# Redesigning a nanobody against a phage recombinase

The target was a RecA/RadA family phage recombinase from a bacterial source, and the sequence used may represent just one domain. The binding site lay mostly on loops, with a few strand residues, and combined small nonpolar side chains with charged ones.

Target sequence: MAAITKSGTPSLSSATPPPNNRLSGLYAGEVIAAGDACVIKNDGKIYRASGAANDGNAVVDGFAATSAAPGESLSLYWGVNFNYGKNLTPGTSLYLSGTVPGGLDTAPSTGGTTVIGRVVDSTRIYVQKSY

Starting nanobody: QVQLVESGGGLVQAGGSLRLSCVVSGSTISDKVMGWYRQAPGKQRELVAAIDSENYIAYVDSVKGRFTISKDNAKKTVYLQMNSLKPEDTADYFCNLMDEYYYDDSVWGQGTQVTVSS

In silico complex, binder last:
Amino acid sequence: MAAITKSGTPSLSSATPPPNNRLSGLYAGEVIAAGDACVIKNDGKIYRASGAANDGNAVVDGFAATSAAPGESLSLYWGVNFNYGKNLTPGTSLYLSGTVPGGLDTAPSTGGTTVIGRVVDSTRIYVQKSY
Amino acid sequence: QVQLVESGGGLVQAGGSLRLSCVVSGSTISDKVMGWYRQAPGKQRELVAAIDSENYIAYVDSVKGRFTISKDNAKKTVYLQMNSLKPEDTADYFCNLMDEYYYDDSVWGQGTQVTVSS
Repeated sequence: MAAITKSGTPSLSSATPPPNNRLSGLYAGEVIAAGDACVIKNDGKIYRASGAANDGNAVVDGFAATSAAPGESLSLYWGVNFNYGKNLTPGTSLYLSGTVPGGLDTAPSTGGTTVIGRVVDSTRIYVQKSY
Repeated sequence: QVQLVESGGGLVQAGGSLRLSCVVSGSTISDKVMGWYRQAPGKQRELVAAIDSENYIAYVDSVKGRFTISKDNAKKTVYLQMNSLKPEDTADYFCNLMDEYYYDDSVWGQGTQVTVSS
């Protein structure tokens, strides 16, 4: 099993997500690429989430829609569709990857045991928080 | 004193290529977040690409597939290979060096101008 591959730069597939599906006013603690599954850590900053272990790094607070360097602002999104990949199989459940930080896999990982996304069509996924 | 010197900018026709270089003195780069930013007249400076100490890379959407960031830790040099250039890529391009823990203390280069004619 392997993380599904991003195609191009992932992006929101909706121009204006509902306000209840966005958490704004966050700052990156490391390099974040658009489409990364992210976690808020105890310094109050955003990091790529990882399912490599069953610990706090496996929490998914949402997905980045933009790329950011450390210290730059971004918002996290959930309950929305993303343009994400190619040749995806609709209806496939997605889990936080244990091998690619911020990535998704078609099978559970050690810490990524919750479905946090569903493939909508060959290019788009629906994403959600892990709680 | 940490200094960053960009080079490789210039005038190029649409569809062309340029390679930007950023030479760092006074610091290592292997343990830093290195970035390329650009600023067009009247616009805010925006991230183009960043690479961290573990070689994780992020690009802004408009350049992915066309631009490639890379680095040579031994030469303390960061590169931006810019292919399939478009007029909207016209901007001043700046190199940035940032400590992973103290990123408020980032260092900027002077910039190198890229102009893409149609």

All structures and binding effects described here came from computation, not experiment. Numbering runs sequentially along each chain and follows no antibody scheme.

In the starting model, the nanobody's Val33, Ala50, Tyr56 and Ala58 covered target Val31 and Ala33, while its Asp52 paired with target Arg48. From CDR3, the third binding loop, Met98 and Tyr103 lay against target Pro70. The framework also took part, with Tyr37, Leu47, Asp61 and Lys64 reaching the target. This nanobody served as the first lead, and each design was built on the current lead and compared with it.

## V33F and Y56W

Together, V33F and Y56W were expected to reduce affinity sharply. In the current lead, Val33 of CDR1 rested against target Val31 and Pro70. Tyr56 of CDR2 touched target Val31, Ala33 and Arg48 and hydrogen-bonded to Asp36. Both mutations added bulk, and tryptophan also removed the tyrosine hydroxyl. No reliable binding pose emerged, so crowding was only a possible explanation.

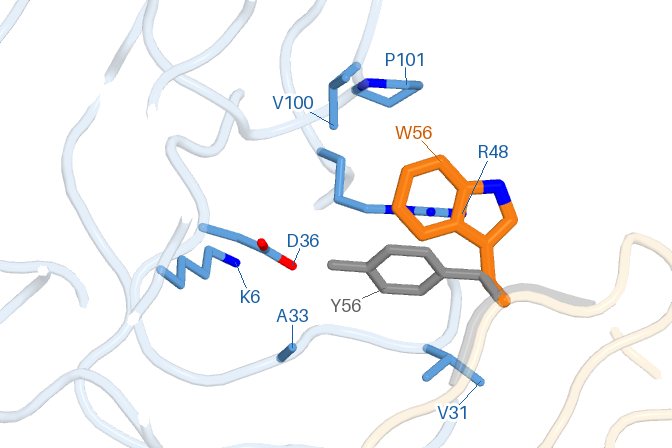
Y56W near target Val31, Ala33, Asp36 and Arg48, with the old side chain gray, the new one orange and target residues blue. Dashes in these pictures mark polar contacts in a single prediction; only those that persist from model to model count as bonds in the text.

## V33S

A large drop in affinity was predicted for V33S alone, and the nanobody could not be placed with confidence. Serine is smaller and more polar than valine, so it probably made a poor cover for the nonpolar surfaces of target Val31 and Pro70.

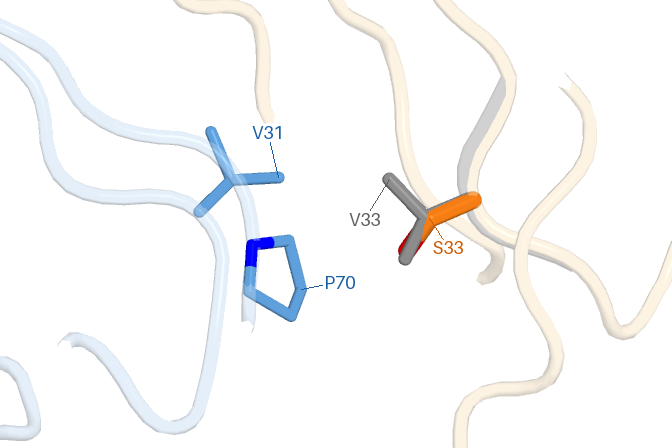
V33S beside target Val31 and Pro70.

## Y56S and Y103Q

Combining Y56S with Y103Q was expected to weaken binding greatly. Nanobody Tyr103 had hydrogen-bonded to target Lys45 and lain against Lys45, Pro70 and Gly71. Glutamine offered polar groups but no flat ring, while serine at nanobody position 56 was probably too short to reach target Asp36. The pose was uncertain, and the two effects could not be separated.

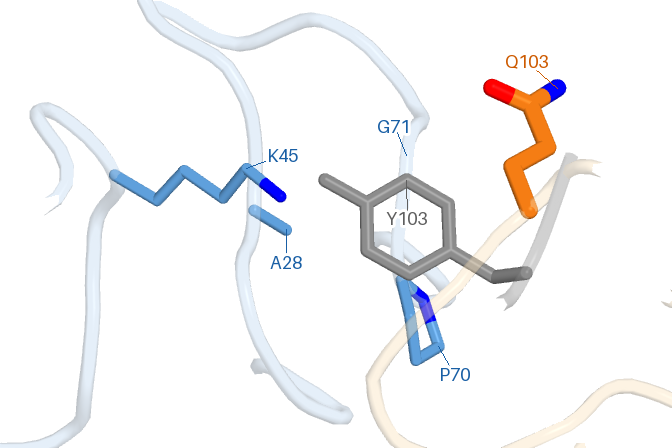
Y103Q with target Lys45, Pro70 and Gly71.

## A50V and D52N

The CDR2 pair A50V and D52N lowered predicted affinity by a wide margin. Nanobody Ala50 had sat against target Val31, where there may have been little room for a branched side chain. Asparagine kept roughly the shape of nanobody Asp52 but lacked the charge for a salt bridge to target Arg48. Either mutation could have accounted for the absence of a dependable pose.

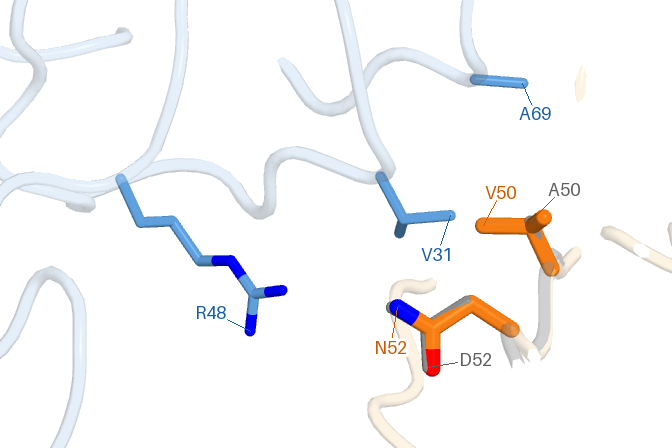
A50V and D52N near target Val31, Arg48 and Ala69.

## Y59D

Y59D was expected to enhance affinity. Tyr59, in the nanobody's CDR2, had made a backbone hydrogen bond to target Ser67. Aspartate preserved it and added a hydrogen bond to target Thr9. A compact acidic side chain may have suited this polar part of the site better than an aromatic ring, although the new bond was not necessarily the cause. This design became the current lead.

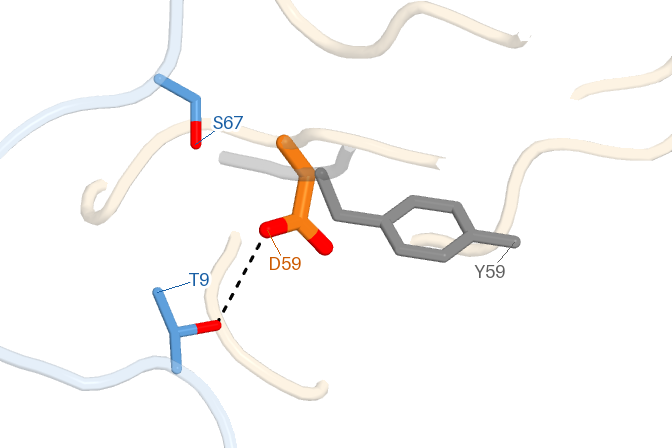
Y59D alongside target Thr9 and Ser67.

## D52L

With D52L, expected affinity fell steeply. In the current lead, nanobody Asp52 touched target Val31 as well as pairing with Arg48. Leucine could in principle have suited the valine, but it offered nothing to the arginine's charge, and no convincing complex was found. As a lone mutation, it pointed to the salt bridge as an important anchor.

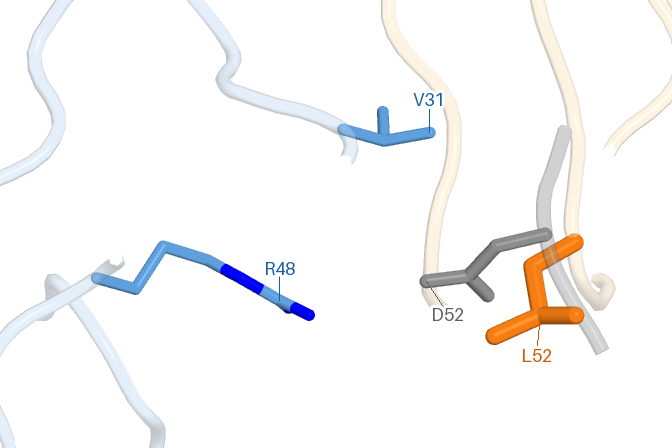
D52L next to target Val31 and Arg48.

## D59E

D59E left predicted affinity essentially unchanged. The longer glutamate kept the backbone hydrogen bond to target Ser67 but lost the bond to target Thr9. That suggested the Thr9 bond mattered little, and that the earlier gain came from something both acids shared, perhaps their charge. The current lead kept Asp59.

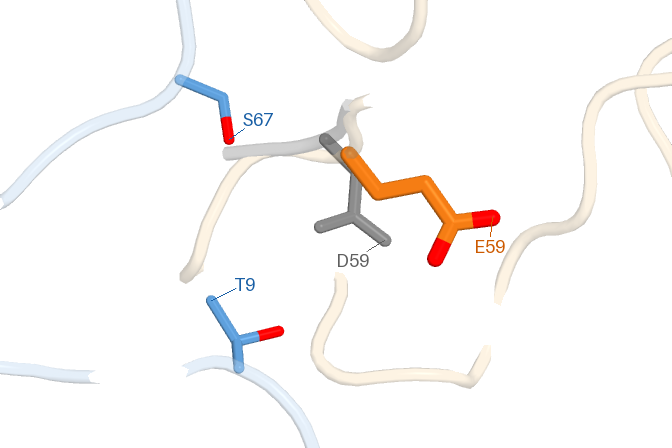
D59E with target Thr9 and Ser67.

## V33W and Y103M

A design carrying V33W and Y103M was expected to reduce affinity severely. Tryptophan was probably too large for the space that nanobody Val33 filled against target Val31 and Pro70. Methionine, meanwhile, could not reproduce the tyrosine's hydrogen bond to target Lys45. Without a trustworthy pose, neither idea could be checked.

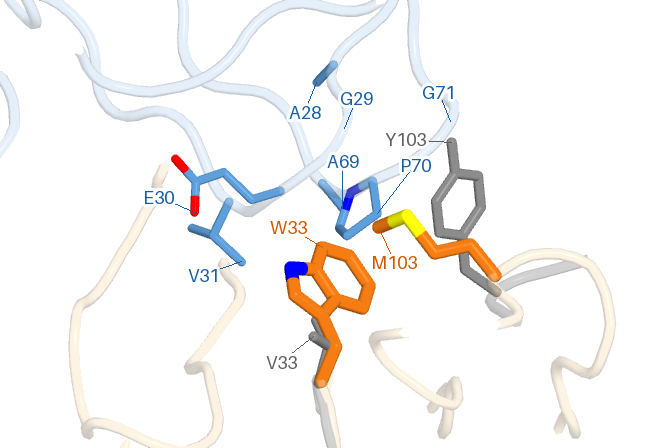
V33W and Y103M near target Val31, Pro70 and Gly71.

## D52S and Y56F

Much weaker binding was predicted for D52S with Y56F. Serine removed the charge facing target Arg48, and phenylalanine kept the ring but dropped the hydroxyl suited to target Asp36. The binding pose became uncertain, suggesting that the ring could not compensate for losing both polar interactions.

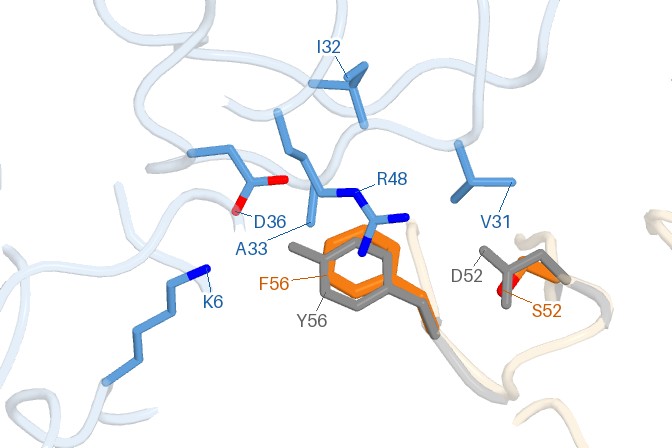
D52S and Y56F among target Val31, Ala33, Asp36 and Arg48.

## V33L

V33L was expected to reduce affinity greatly, and it gave no reliable pose. Leucine is nonpolar like valine, but it is longer and branches farther from the backbone. Taken with the serine result, this implied that target Val31 and Pro70 called for a particular size and shape as well as a hydrophobic partner.

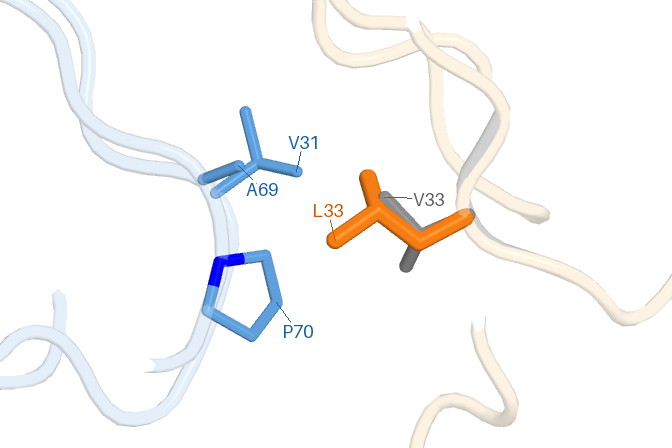
V33L beside target Val31, Ala69 and Pro70.

## D52W and Y56S

Pairing D52W with Y56S brought a large predicted loss of affinity. A bulky neutral ring replaced the acid facing target Arg48, and a short side chain replaced the tyrosine that had covered target Val31 and Ala33. Moving the aromatic bulk within CDR2 apparently did not substitute for the original arrangement, though the complex was too uncertain to show why.

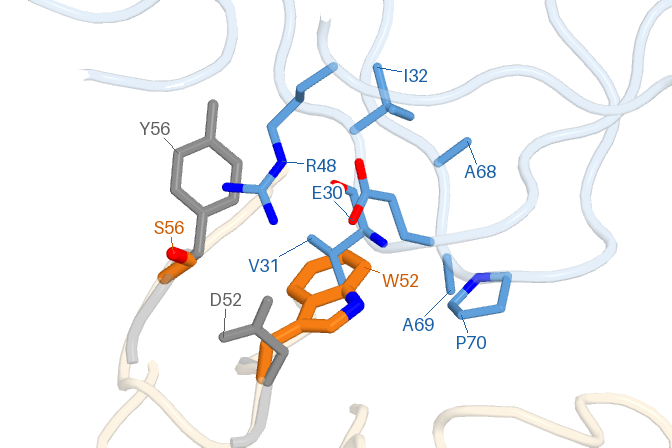
D52W and Y56S near target Glu30, Val31, Ile32 and Arg48.

## E100Q and Y103P

The CDR3 mutations E100Q and Y103P were together expected to enhance affinity. Nanobody Glu100 had made no lasting contact, whereas Gln100 hydrogen-bonded to the backbone of target Gly29 and settled against Gly29, Glu30 and Pro70. A neutral amide can donate a hydrogen bond, and it may also have avoided repulsion from target Glu30.

Nanobody Pro103 stayed against target Pro70 and Gly71 but gave up the contacts with Lys45. Its rigid ring may have helped shape the loop. Elsewhere, nanobody Lys64 gained contact with target Gly8, and nanobody Asp59 lost its bond to target Thr9. Neither mutation was tested alone, and both were carried forward with Asp59 in the current lead.

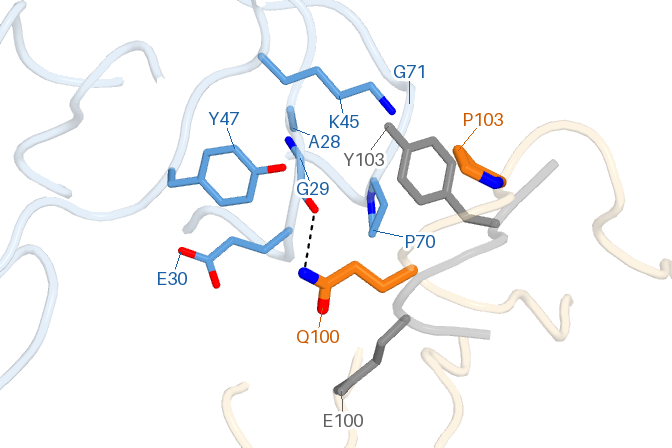
E100Q and Y103P with target Gly29, Glu30, Lys45, Pro70 and Gly71.

## Y56G and A58F

Predicted affinity dropped far below the current lead with Y56G and A58F. Glycine removed the entire side chain that had reached target Val31, Ala33, Asp36 and Arg48. Phenylalanine put a large ring where the methyl of nanobody Ala58 had met target Ala33. A gap, a clash or both may have been why no clear pose emerged.

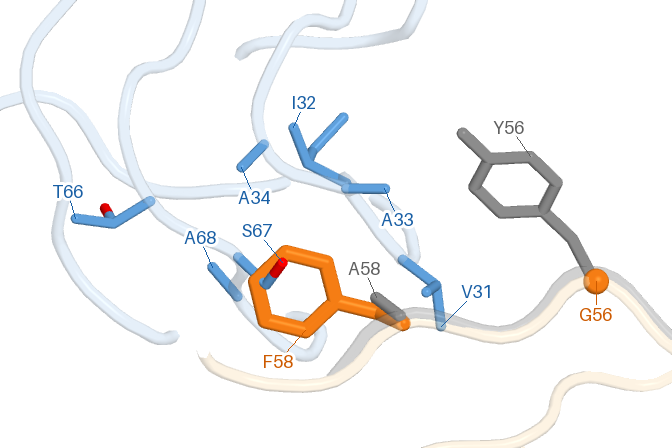
Y56G and A58F around target Val31, Ala33, Ser67 and Ala68.

## D31T and Y102H

Enhanced affinity was predicted for D31T in CDR1 combined with Y102H in CDR3. Neither nanobody position touched the target consistently, before or after, so the contacts did not explain the gain. An indirect effect on loop shape or charge was possible. Both mutations joined the current lead.

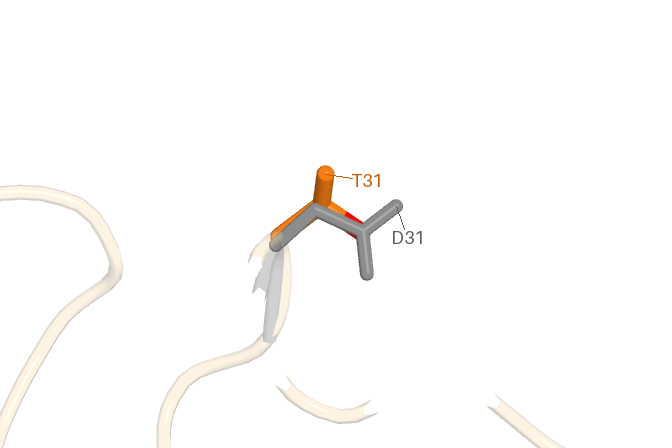
D31T, with no target residue near enough to be drawn.

## D52I and Y56Q

D52I with Y56Q was expected to cut affinity heavily. Isoleucine could not form the salt bridge to target Arg48. Glutamine could still make hydrogen bonds, but it lacked the broad ring that had covered target Val31 and Ala33. Both losses plausibly contributed, and the nanobody's placement was left unresolved.

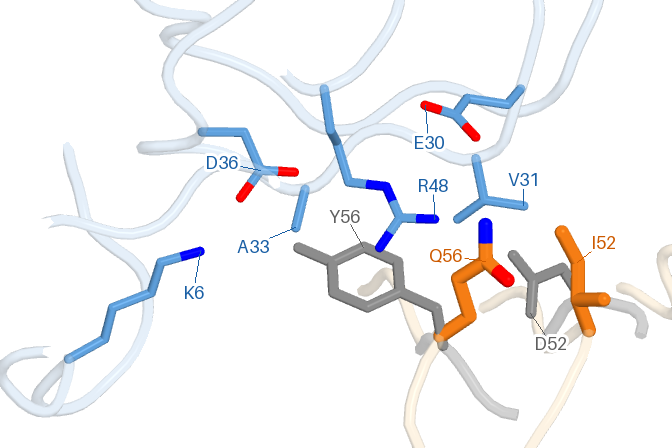
D52I and Y56Q near target Val31, Ala33, Asp36 and Arg48.

## D59Y and Q100R

Restoring tyrosine through D59Y while adding Q100R was expected to reduce affinity sharply. The pose shifted, leaving nanobody Tyr59 without a stable contact and separating nanobody Leu47 from target Ser67. The new Arg100 only grazed target Gly29, Glu30, Tyr47 and Asn57, and the hydrogen bond to the Gly29 backbone was gone. Arginine may have been too long to fit, despite the nearby acid, but this design also undid an earlier favorable mutation.

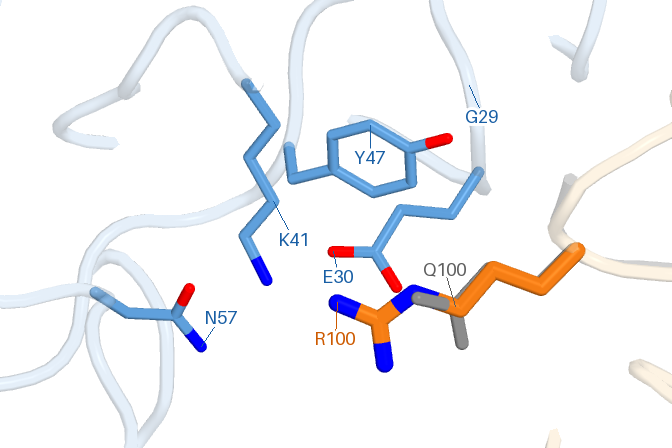
Q100R with target Gly29, Glu30, Tyr47 and Asn57.

## Y56F and A58Y

For Y56F with A58Y, the prediction was much lower affinity and no dependable pose. The first mutation removed the hydroxyl facing target Asp36, and the second introduced a large ring beside target Ala33. Either could have been costly, since neither nanobody position was ever changed alone.

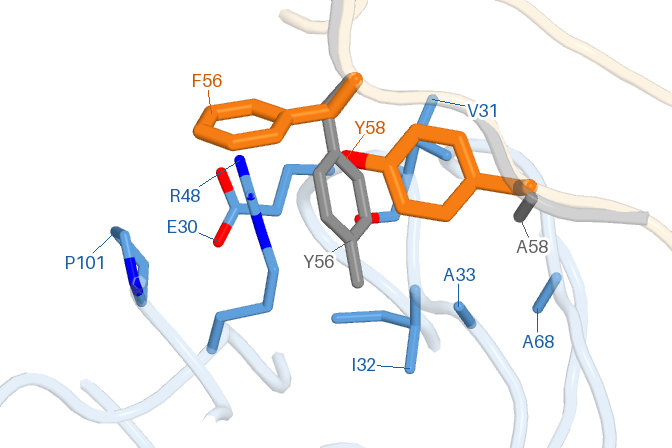
Y56F and A58Y near target Val31, Ala33, Arg48 and Ala68.

## D59S and Q100S

The serine pair D59S and Q100S was expected to reduce affinity greatly. Nanobody Ser59 retained the backbone hydrogen bond to target Ser67, but Ser100 merely brushed target Gly29 and Pro70 and lost glutamine's hydrogen bond. Nanobody Leu47 and Ala50 also lost contact with target Ser67 and Val31, respectively. Serine was probably too short at position 100, although removing the charge at position 59 may have contributed.

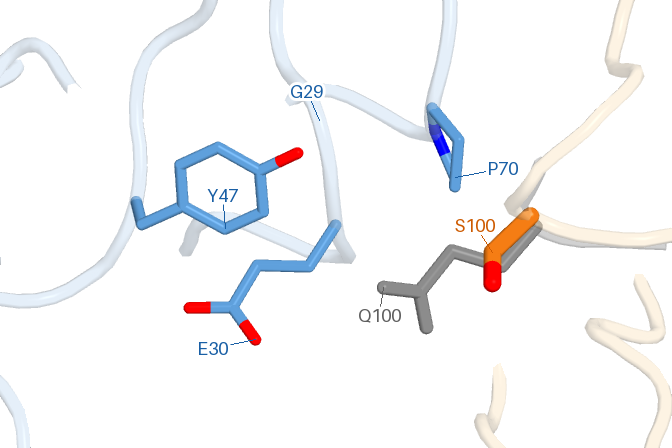
Q100S beside target Gly29, Glu30, Tyr47 and Pro70.

## The final design

The best design overall came from the D31T and Y102H step and carried D31T, Y59D, E100Q, Y102H and Y103P. It was expected to bind far more strongly than the starting nanobody, and its interface was modelled with confidence.

Final nanobody: QVQLVESGGGLVQAGGSLRLSCVVSGSTISTKVMGWYRQAPGKQRELVAAIDSENYIADVDSVKGRFTISKDNAKKTVYLQMNSLKPEDTADYFCNLMDQYHPDDSVWGQGTQVTVSS

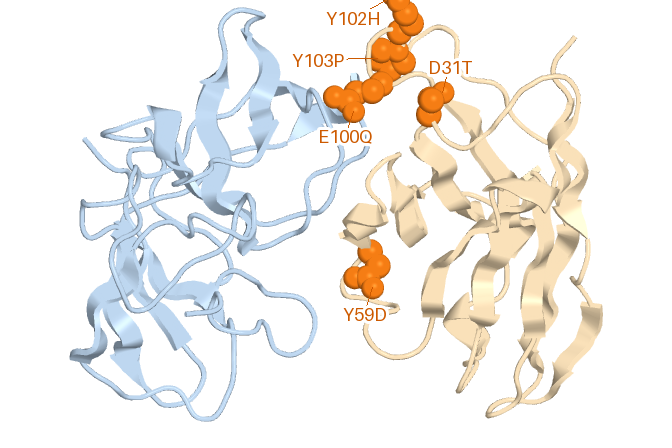
The whole final complex, with the target pale blue, the nanobody pale orange and side chains that differ from the start shown as orange spheres.

## What this target wants from a binder

The predictions favored a closely fitted core around target Val31, Ala33 and Pro70. On the nanobody, that meant valine at position 33, small alanines at 50 and 58, aspartate at 52 to pair with target Arg48, and tyrosine at 56 to supply both a ring and a hydrogen bond to target Asp36. Single mutations supported the choices at 33 and 52, while the evidence for the others came from pairs. Nanobody Tyr37, Leu47, Lys64 and Met98 added contacts around this core but were never varied.

The predicted gains came outside the core. Either acid suited nanobody position 59. In CDR3, the favored combination was glutamine at 100, reaching the backbone of target Gly29, with proline at 103 against target Pro70 and Gly71. Nanobody Thr31 and His102 helped as a pair, for no visible reason.

The predictions argued against resizing nanobody Val33, neutralizing Asp52, replacing Tyr56 or enlarging the core alanines. They also disfavored designs that gave up both the acid at 59 and the glutamine at 100.